A binder for this site on Gp61 of mycobacteriophage D29 faces a mixed chemical problem. Helices and strands present nonpolar side chains close to lysines and exposed backbone groups. Covering nonpolar surface is generally favorable, but polar groups that lose their water need new partners.

The target sequence is: MNRVAVIGNTNWQNKRKVQETLQMLKKKFGEELIVVGAGGNEGANSMVRKYALEFAIQYEEYNPSFSGYNMYSAMPESYYGKSYHFSQLHHRMKLIAERCDYMMILTNEMQLDPVLQTAWTKTKKLNKPVVILG

The starting binder, a nanobody, is: QVQLVESGGGLVQAGGSLRLSCAASGYTSDLEAMGWFRQAPGKEREGVAAMILPFGIPLYADSVKGRFTISRDKGKNTVYLQMDSLKPEDTATYYCAAAYRFDGFENWDHWGQGTQVTVSS

This is the structural model for those sequences.
């Protein structure tokens, strides 16, 4: 199986680019492809989930509430207000970088936001292929 | 601080083949893509083929799909363009290019000096 993380900005609007990216990966990796997503309800990460499922691509998700630690641990009070602690956003990205074999980051910004920067930096440190599209 | 050197151009009859090479040197570790563009006299430069280097994924312009193949040496910053079934309309100056951020055939950062390909009838 080939795990390709596809993650990006919450302000990403270009649905066609997400579709094209997933189709390109499906052509490259075939039935061995698993897309690893970051979850959420906005932007690139939401589109990645939607189109991976629509294209029948195997899909795994690490949303900000997901942790490699005991899932039955008490959640921070911000969890009830749908707010994530900043460290949870960064931790999720480190888990994605450790899980994937390849990473693609979708952004129309010249600089990566801090959470995407964490994903990029960890993936590079693990000597895994990473590209920034957009 | 990236240098691109093309080679392999020339004159060939229609239906023939040529192989172009492009060697990249300098600070190449941050390059996301290398590719080929072409420009015929009086026309705008157009993308021909590109490779997303970390993934080894090729992309092609519609006009060359099935005839041209982009490839690379493993562990080296050299890309090749195998051009088969050449047509007179493929006549152009071919440029190697490199990009730090892949966005199809847009926004390429470094360019070679070009090599002439001429396809005669």
């Amino acid at each position: 199986m080939n795990r390709v993380a596809v993650i990006g900005n919450t302000n990403w609007q270009n649905k066609r680019k997400v579709q094209e990216t997933l189709q390109m990966l499906k052509k490259k990796f075939g039935e061995e492809l698993i897309v690893v997503g970051a979850g959420g309800n906005e932007g690139a990460n939401s589109m990645v989930r939607k189109y991976a499922l629509e294209f029948a691509i195997q899909y795994e998700e690490y949303n900000p509430s997901f942790s490699g630690y005991n899932m039955y641990s008490a959640m921070p009070e911000s969890y009830y207000g749908k707010s994530y602690h900043f460290s949870q956003l960064h931790h999720r990205m480190k888990l994605i970088a450790e899980r994937c074999d390849y990473m693609m980051i979708l952004t129309n910004e010249m600089q990566l936001d801090p959470v995407l920067q964490t994903a990029w930096t960890k993936t590079k440190k693990l000597n895994k292929p990473v590209v920034i599209l957009g | 601080q990236v240098q691109l050197v093309e080679s392999g151009g020339g004159l060939v009859q229609a239906g023939g083949s040529l192989r172009l090479s492009c060697a990249a040197s300098g600070y190449t570790s941050d390059l996301e893509a290398m590719g080929w563009f072409r420009q015929a006299p009086g026309k705008e430069r157009e993308g021909v083929a590109a490779m997303i280097l970390p993934f080894g994924i090729p992309l092609y312009a519609d006009s060359v799909k099935g005839r041209f193949t982009i490839s690379r040496d493993k562990g080296k910053n050299t890309v090749y363009l195998q051009m088969d079934s050449l047509k007179p309309e493929d006549t152009a100056t071919y440029y190697c290019a490199a990009a730090y951020r892949f966005d199809g055939f847009e926004n390429w950062d470094h360019w070679g000096q070009g090599t002439q390909v001429t396809v005669s009838s």

All structures and outcomes here are computed, and none rests on a measurement. Numbering is sequential along each chain, with no antibody scheme applied. Target residues are identified as such, and all others belong to the binder, whose binding loops are CDR1, CDR2 and CDR3. Each candidate is made from, and compared with, the best design so far, called the current lead.

## Candidate 1: P54G, G56D, D103N

In CDR2, P54 rests against target P129 and V131, and G56 grazes target K28. In CDR3, D103 forms a salt bridge with target K17 and contacts target G134. With these substitutions, the modelled complex seems more tightly bound, and all three are carried forward.

D56 gains a backbone hydrogen bond to target K28, while G54 and N103 make only faint contact. The new bond, or the flexibility of glycine, may outweigh the lost salt bridge, but the contributions cannot be separated.

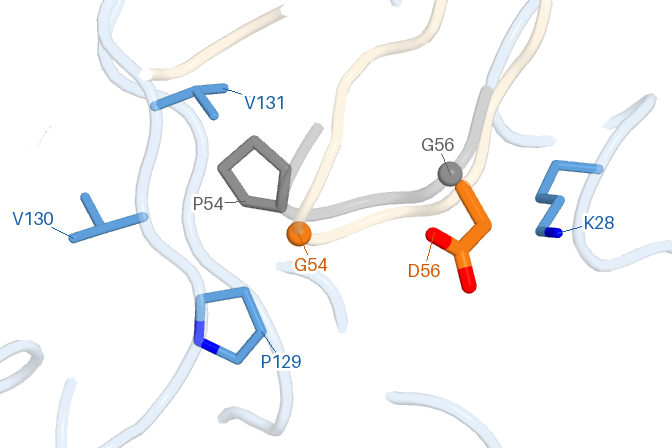
P54G and G56D beside target K28, P129 and V131, with old side chains gray, new ones orange and target residues blue. Each close-up shows one of several predicted models, with close polar atoms joined by dashes; only those that persist from model to model count as bonds in the text.

## Candidate 2: I52L, P58T, W108Y

I52 in CDR2 touches target M24, whereas P58 in CDR2 and W108 in CDR3 have no steady target partner. Predicted affinity goes up, making this variant the current lead.

L52 lies against target V131, and T58 and Y108 remain out of steady contact. Hydrogen bonds from the F55 backbone to target K28 and from R101 to the target T107 backbone disappear. Leucine's different branching may suit the strand, but the contacts do not clearly explain the gain.

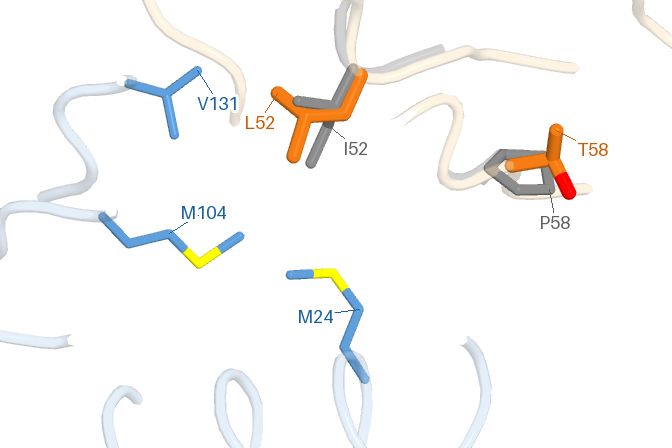
I52L and P58T, shown with target M24, M104 and V131.

## Candidate 3: E32N

E32 in CDR1 lies against target V131 and I132 and hydrogen-bonds to the latter's backbone. The shorter, neutral asparagine gives about the same predicted affinity, so the current lead keeps E32.

N32 preserves the hydrogen bond and the contact with target V131. S29, D30 and F55 gain contacts with target K124, W120 and V4, respectively, while D56 loses its bond to target K28. A negative charge at position 32 appears dispensable.

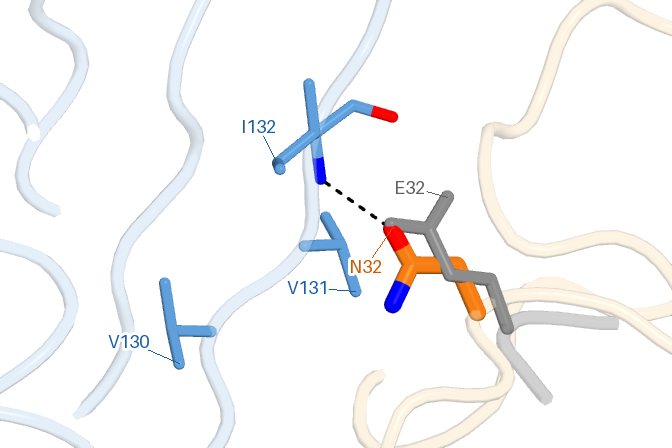
E32N beside target V130, V131 and I132.

## Candidate 4: E32A, L52A, R101P

These positions share a target strand: E32 touches target V131 and I132, L52 the former, and R101 in CDR3 the latter. Once the substitutions are made, the binder is expected to grip far more loosely than the current lead, and they are discarded.

The binder shifts. A52 and P101 still reach the strand, but A32 does not, and D56 and I57 release target K28. Shortened side chains and proline's backbone constraint could each contribute.

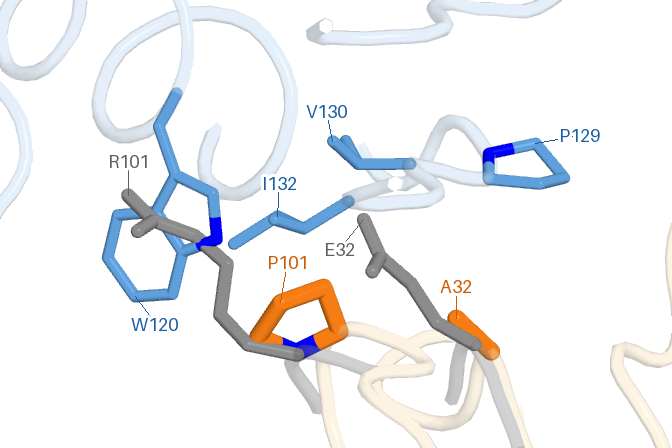
R101P and E32A with target W120, P129, V130 and I132, the old binder overlaid on the new pose.

## Candidate 5: G54I, I57Q, F102Y

G54 grazes target Y102 and P129, I57 in CDR2 contacts target M24 and K28, and the binder's F102 in CDR3 contacts target L133. According to the prediction, the substitutions make the binder far worse at holding the target.

No reliable binding arrangement emerges, so there are no new contacts to inspect. Crowding at position 54, a polar amide against methionine and an added hydroxyl are all possible causes.

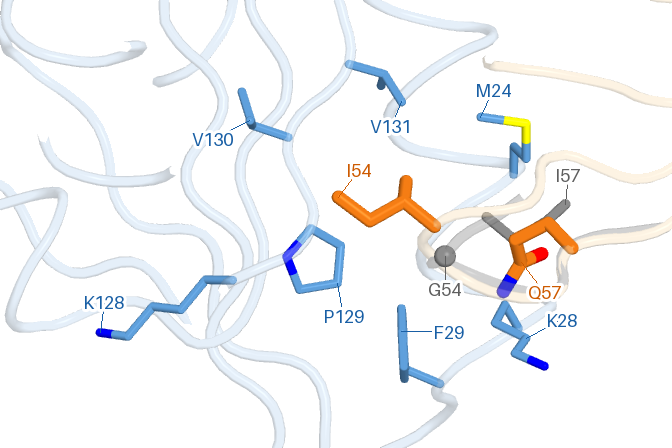
I57Q and G54I overlaid on the earlier pose, with target M24, K28, P129 and V131.

## Candidate 6: G54Y

Here only G54 changes, putting an aromatic ring where glycine skims target Y102 and P129. Binding is predicted to be far looser than in the current lead.

The binder can no longer be placed with confidence. The loop may need the space that glycine leaves, or the backbone angles it allows.

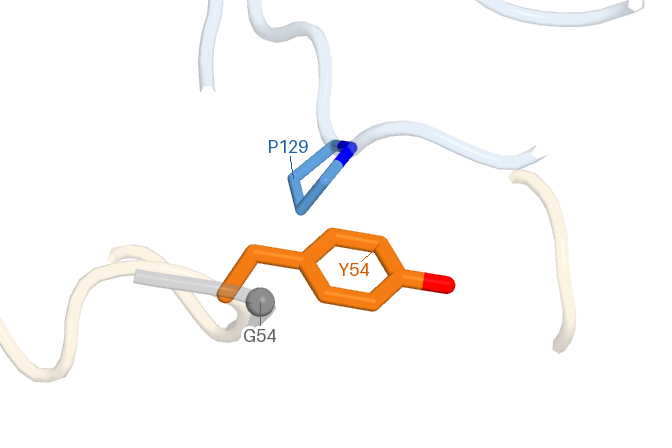
G54Y beside target P129.

## Candidate 7: E32V, L52M, G54W

E32 bonds to the target I132 backbone, E32 and L52 both touch target V131, and G54 skims target Y102 and P129. With these substitutions, the modelled complex seems more loosely bound, and the current lead stands.

M52 reaches target M24, M104 and V131. W54 meets target P129 as F55 loses that contact, and V32 keeps target V131 but lacks glutamate's hydrogen bond. The added nonpolar contact apparently fails to repay the losses. Since tryptophan is accommodated here, size alone cannot explain the tyrosine result.

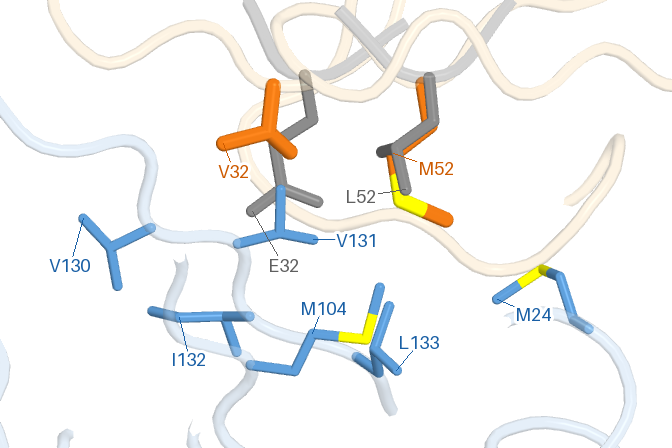
L52M and E32V with target M24, M104, V131 and I132.

## Candidate 8: R101Y

R101, which lies along target I132, is exchanged for tyrosine. Predicted affinity goes down sharply.

No dependable complex is found. Although tyrosine can in principle cover an isoleucine, its rigid, neutral ring may be a poor replacement for arginine's flexible reach and hydrogen-bonding tip.

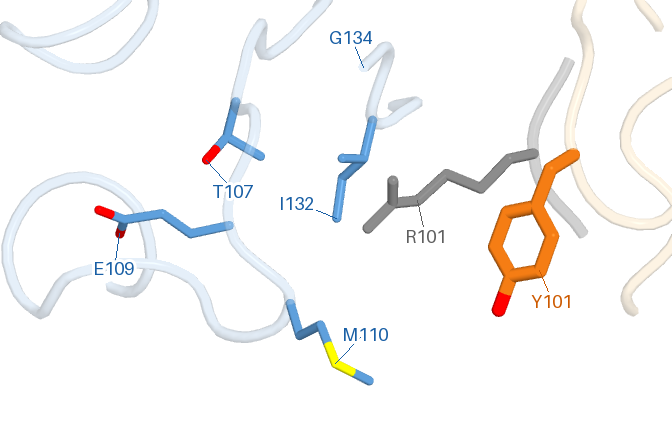
R101Y with target T107, E109, M110 and I132.

## Candidate 9: E32R

This substitution reverses the charge of E32, which contacts target V131 and I132 and bonds to the latter's backbone. The result is a large gain in predicted affinity, and the variant becomes the current lead.

R32 lies against target W120 and V131 and hydrogen-bonds to the target V130 backbone. Elsewhere, F55 adds contact with target V130, F102 reaches target M24, and R101 regains its bond to the target T107 backbone.

Arginine plausibly succeeds because it can span helix and strand, offering a flat group to tryptophan and a donor to a backbone carbonyl. The gain comes despite the like charge of nearby target K124, so reasoning from charge alone would mislead.

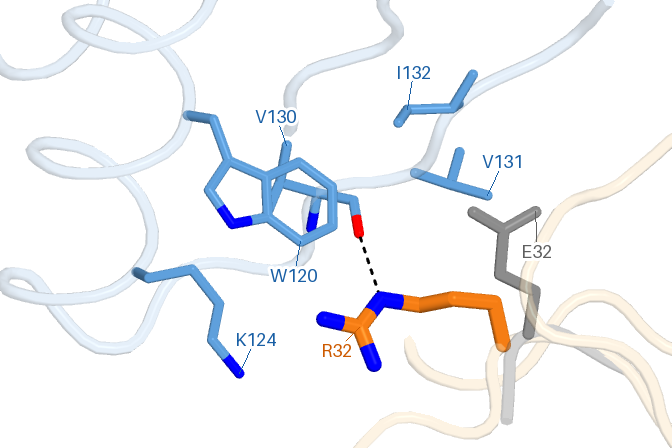
E32R with target W120, K124, V130 and V131.

## Candidate 10: N103A

In the current lead, N103 hydrogen-bonds to target K17 and to the backbone of target G134, against which it also rests. Once it is trimmed to alanine, the binder is expected to grip far more loosely.

Its placement becomes uncertain. A methyl group cannot form hydrogen bonds, which suggests that the amide helps secure CDR3 at the target's C-terminus.

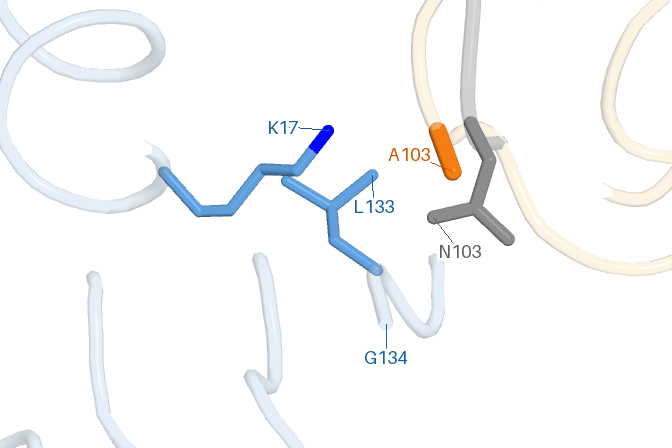
N103A beside target K17, L133 and G134.

## Candidate 11: S29W

S29 in CDR1 has no steady contact with the target. According to the prediction, tryptophan here makes the binder far worse at holding on.

No clear binding mode remains, and the serine's contacts offer no explanation. The large ring might crowd the interface or distort the loop that carries R32.

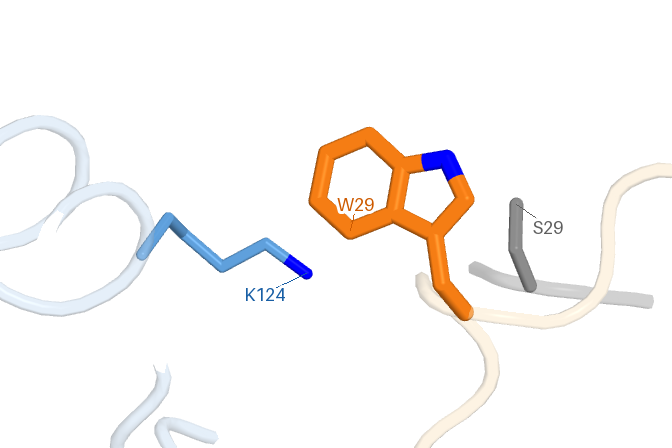
S29W, shown with target K124.

## Candidate 12: F55V, D56Q, R101L

F55 sits among target Y102, M104, P129, V130 and V131, and the D56 backbone bonds to target K28. R101 touches target I132 and now bonds to the backbone of target T107, E109 and M110. The variant is predicted to bind far more loosely than the current lead.

The complex cannot be modelled reliably. Valine offers less nonpolar surface than phenylalanine, and leucine has no side-chain donors, so either could be responsible. The part played by D56Q is unknown.

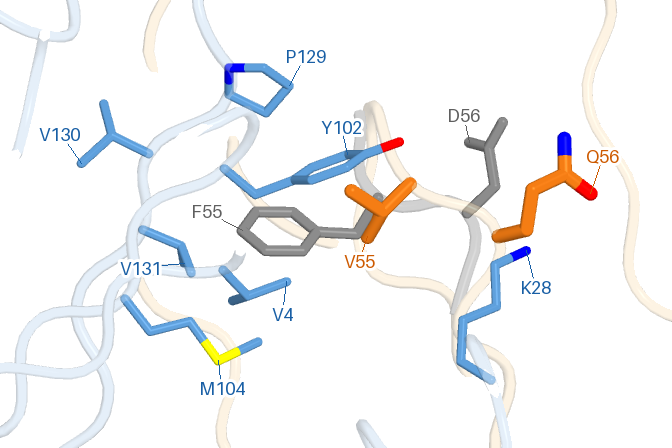
F55V and D56Q overlaid on the earlier pose, with target K28, Y102, M104 and P129.

## Candidate 13: F55Y, I57L, R101V

F55 occupies the patch around target M104, I57 contacts target M24 and K28, and R101 bonds to the backbone around target E109. With these substitutions, the computed complex seems far more loosely bound.

Its geometry is unresolved. Losing arginine's hydrogen bonds could be enough, so the more conservative CDR2 changes cannot be judged separately.

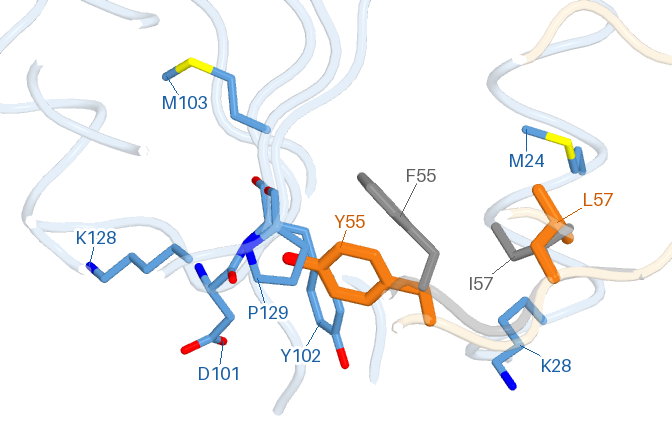
F55Y and I57L overlaid on the earlier pose, with target M24, K28, Y102 and P129.

## Candidate 14: S29T, D30G, F55Y

In CDR1, S29 lacks a steady partner and D30 only brushes target K124, while F55 covers the patch around target M104. Predicted affinity falls steeply.

No trustworthy pose results, even with R101 intact. Burying tyrosine's hydroxyl in largely nonpolar surroundings could be costly, although a change in CDR1 shape is also possible.

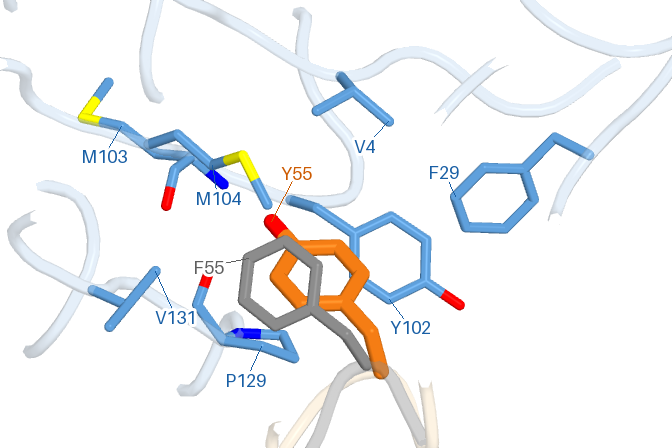
F55Y overlaid on the earlier pose, with target V4, Y102, M104, P129 and V131.

## Candidate 15: S29T, F55Y, I57L

This combination alters S29, which has no steady contact, along with F55 beside target M104 and I57 beside target M24 and K28. It brings a large loss of predicted affinity.

Again the binder has no well-defined placement. F55Y is common to this candidate and the previous two, which strengthens suspicion of the hydroxyl, though none tests it alone.

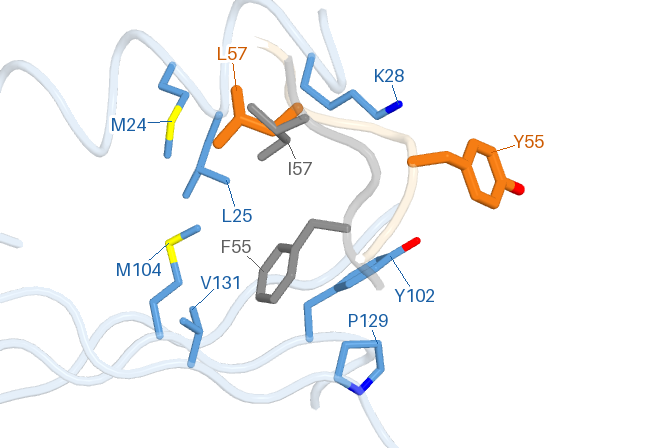
F55Y and I57L overlaid on the earlier pose, with target M24, K28, Y102 and M104.

## Candidate 16: R101D

A short, acidic side chain replaces R101, which touches target I132 and bonds to the backbone of target T107, E109 and M110. Once this change is made, the binder is expected to grip far more loosely than the current lead.

D101 instead forms a salt bridge with target K17 and a hydrogen bond to the target G134 backbone. Meanwhile R32 leaves target W120 and moves its hydrogen bond from target V130 to target I132. Aspartate's carboxylate cannot donate to carbonyls, and its new partners apparently do not compensate.

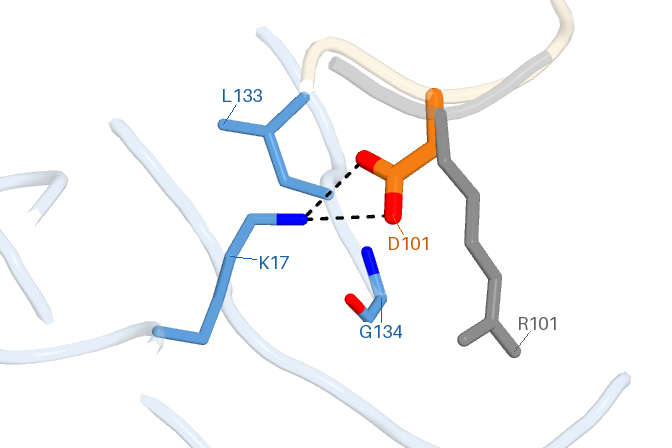
R101D with target K17, L133 and G134, the old binder overlaid on the new pose.

## Candidate 17: I57Y, R101H, N103S

I57 contacts target M24 and K28, R101 bonds to the backbone around target E109, and N103 bonds to target K17 and G134. According to the prediction, these substitutions leave the binder far less able to hold the target.

No convincing arrangement is found. Histidine and serine can form hydrogen bonds but may be too short for the same partners, and tyrosine may crowd the helix.

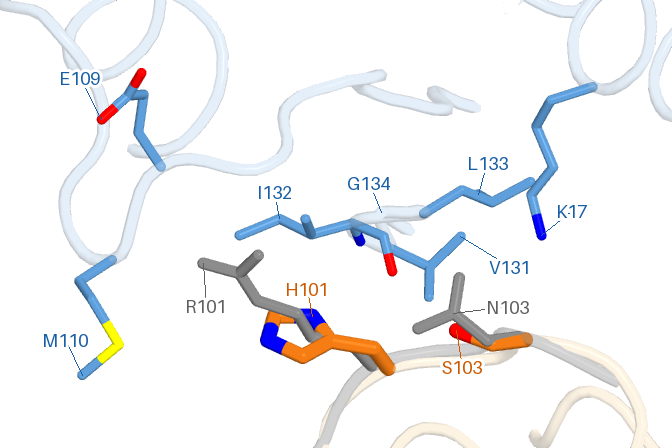
R101H and N103S overlaid on the earlier pose, with target K17, E109, M110 and G134.

## What this target wants from a binder

The best design is candidate 9, which carries E32R, I52L, P54G, G56D, P58T, D103N and W108Y. Its interface is modelled with confidence, and its predicted binding is far better than that of the starting nanobody.

Its sequence is: QVQLVESGGGLVQAGGSLRLSCAASGYTSDLRAMGWFRQAPGKEREGVAAMLLGFDITLYADSVKGRFTISRDKGKNTVYLQMDSLKPEDTATYYCAAAYRFNGFENYDHWGQGTQVTVSS

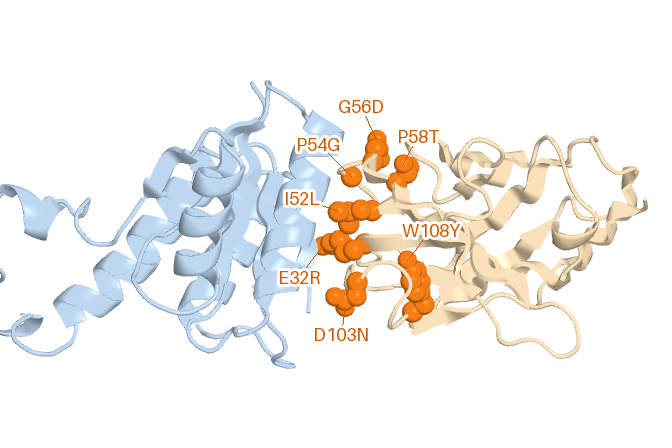
The final complex, with the target pale blue, the binder pale orange and side chains that differ from the start as orange spheres.

The predictions favor a nonpolar core flanked by hydrogen bonds, many to the target's backbone. F55 covers the patch around target Y102, M104 and P129, L52 meets target V131, and I57 and F102 meet target M24. F102 also pairs backbone to backbone with target I132, and the D56 backbone holds target K28. Nonpolar side chains appear to suit the core, although these positions change only in combinations.

Single substitutions give firmer evidence for the flanks. The predictions favor arginine at 32 to reach target W120 and the target V130 backbone, arginine at 101 to bond to the backbone of target T107, E109 and M110, and a hydrogen-bonding side chain such as asparagine at 103 for target K17 and G134.

They also favor keeping glycine at 54 and serine at 29. They weigh against large rings at those positions, replacing R101, trimming N103 to alanine and, less certainly, shrinking F55 or adding a hydroxyl to it.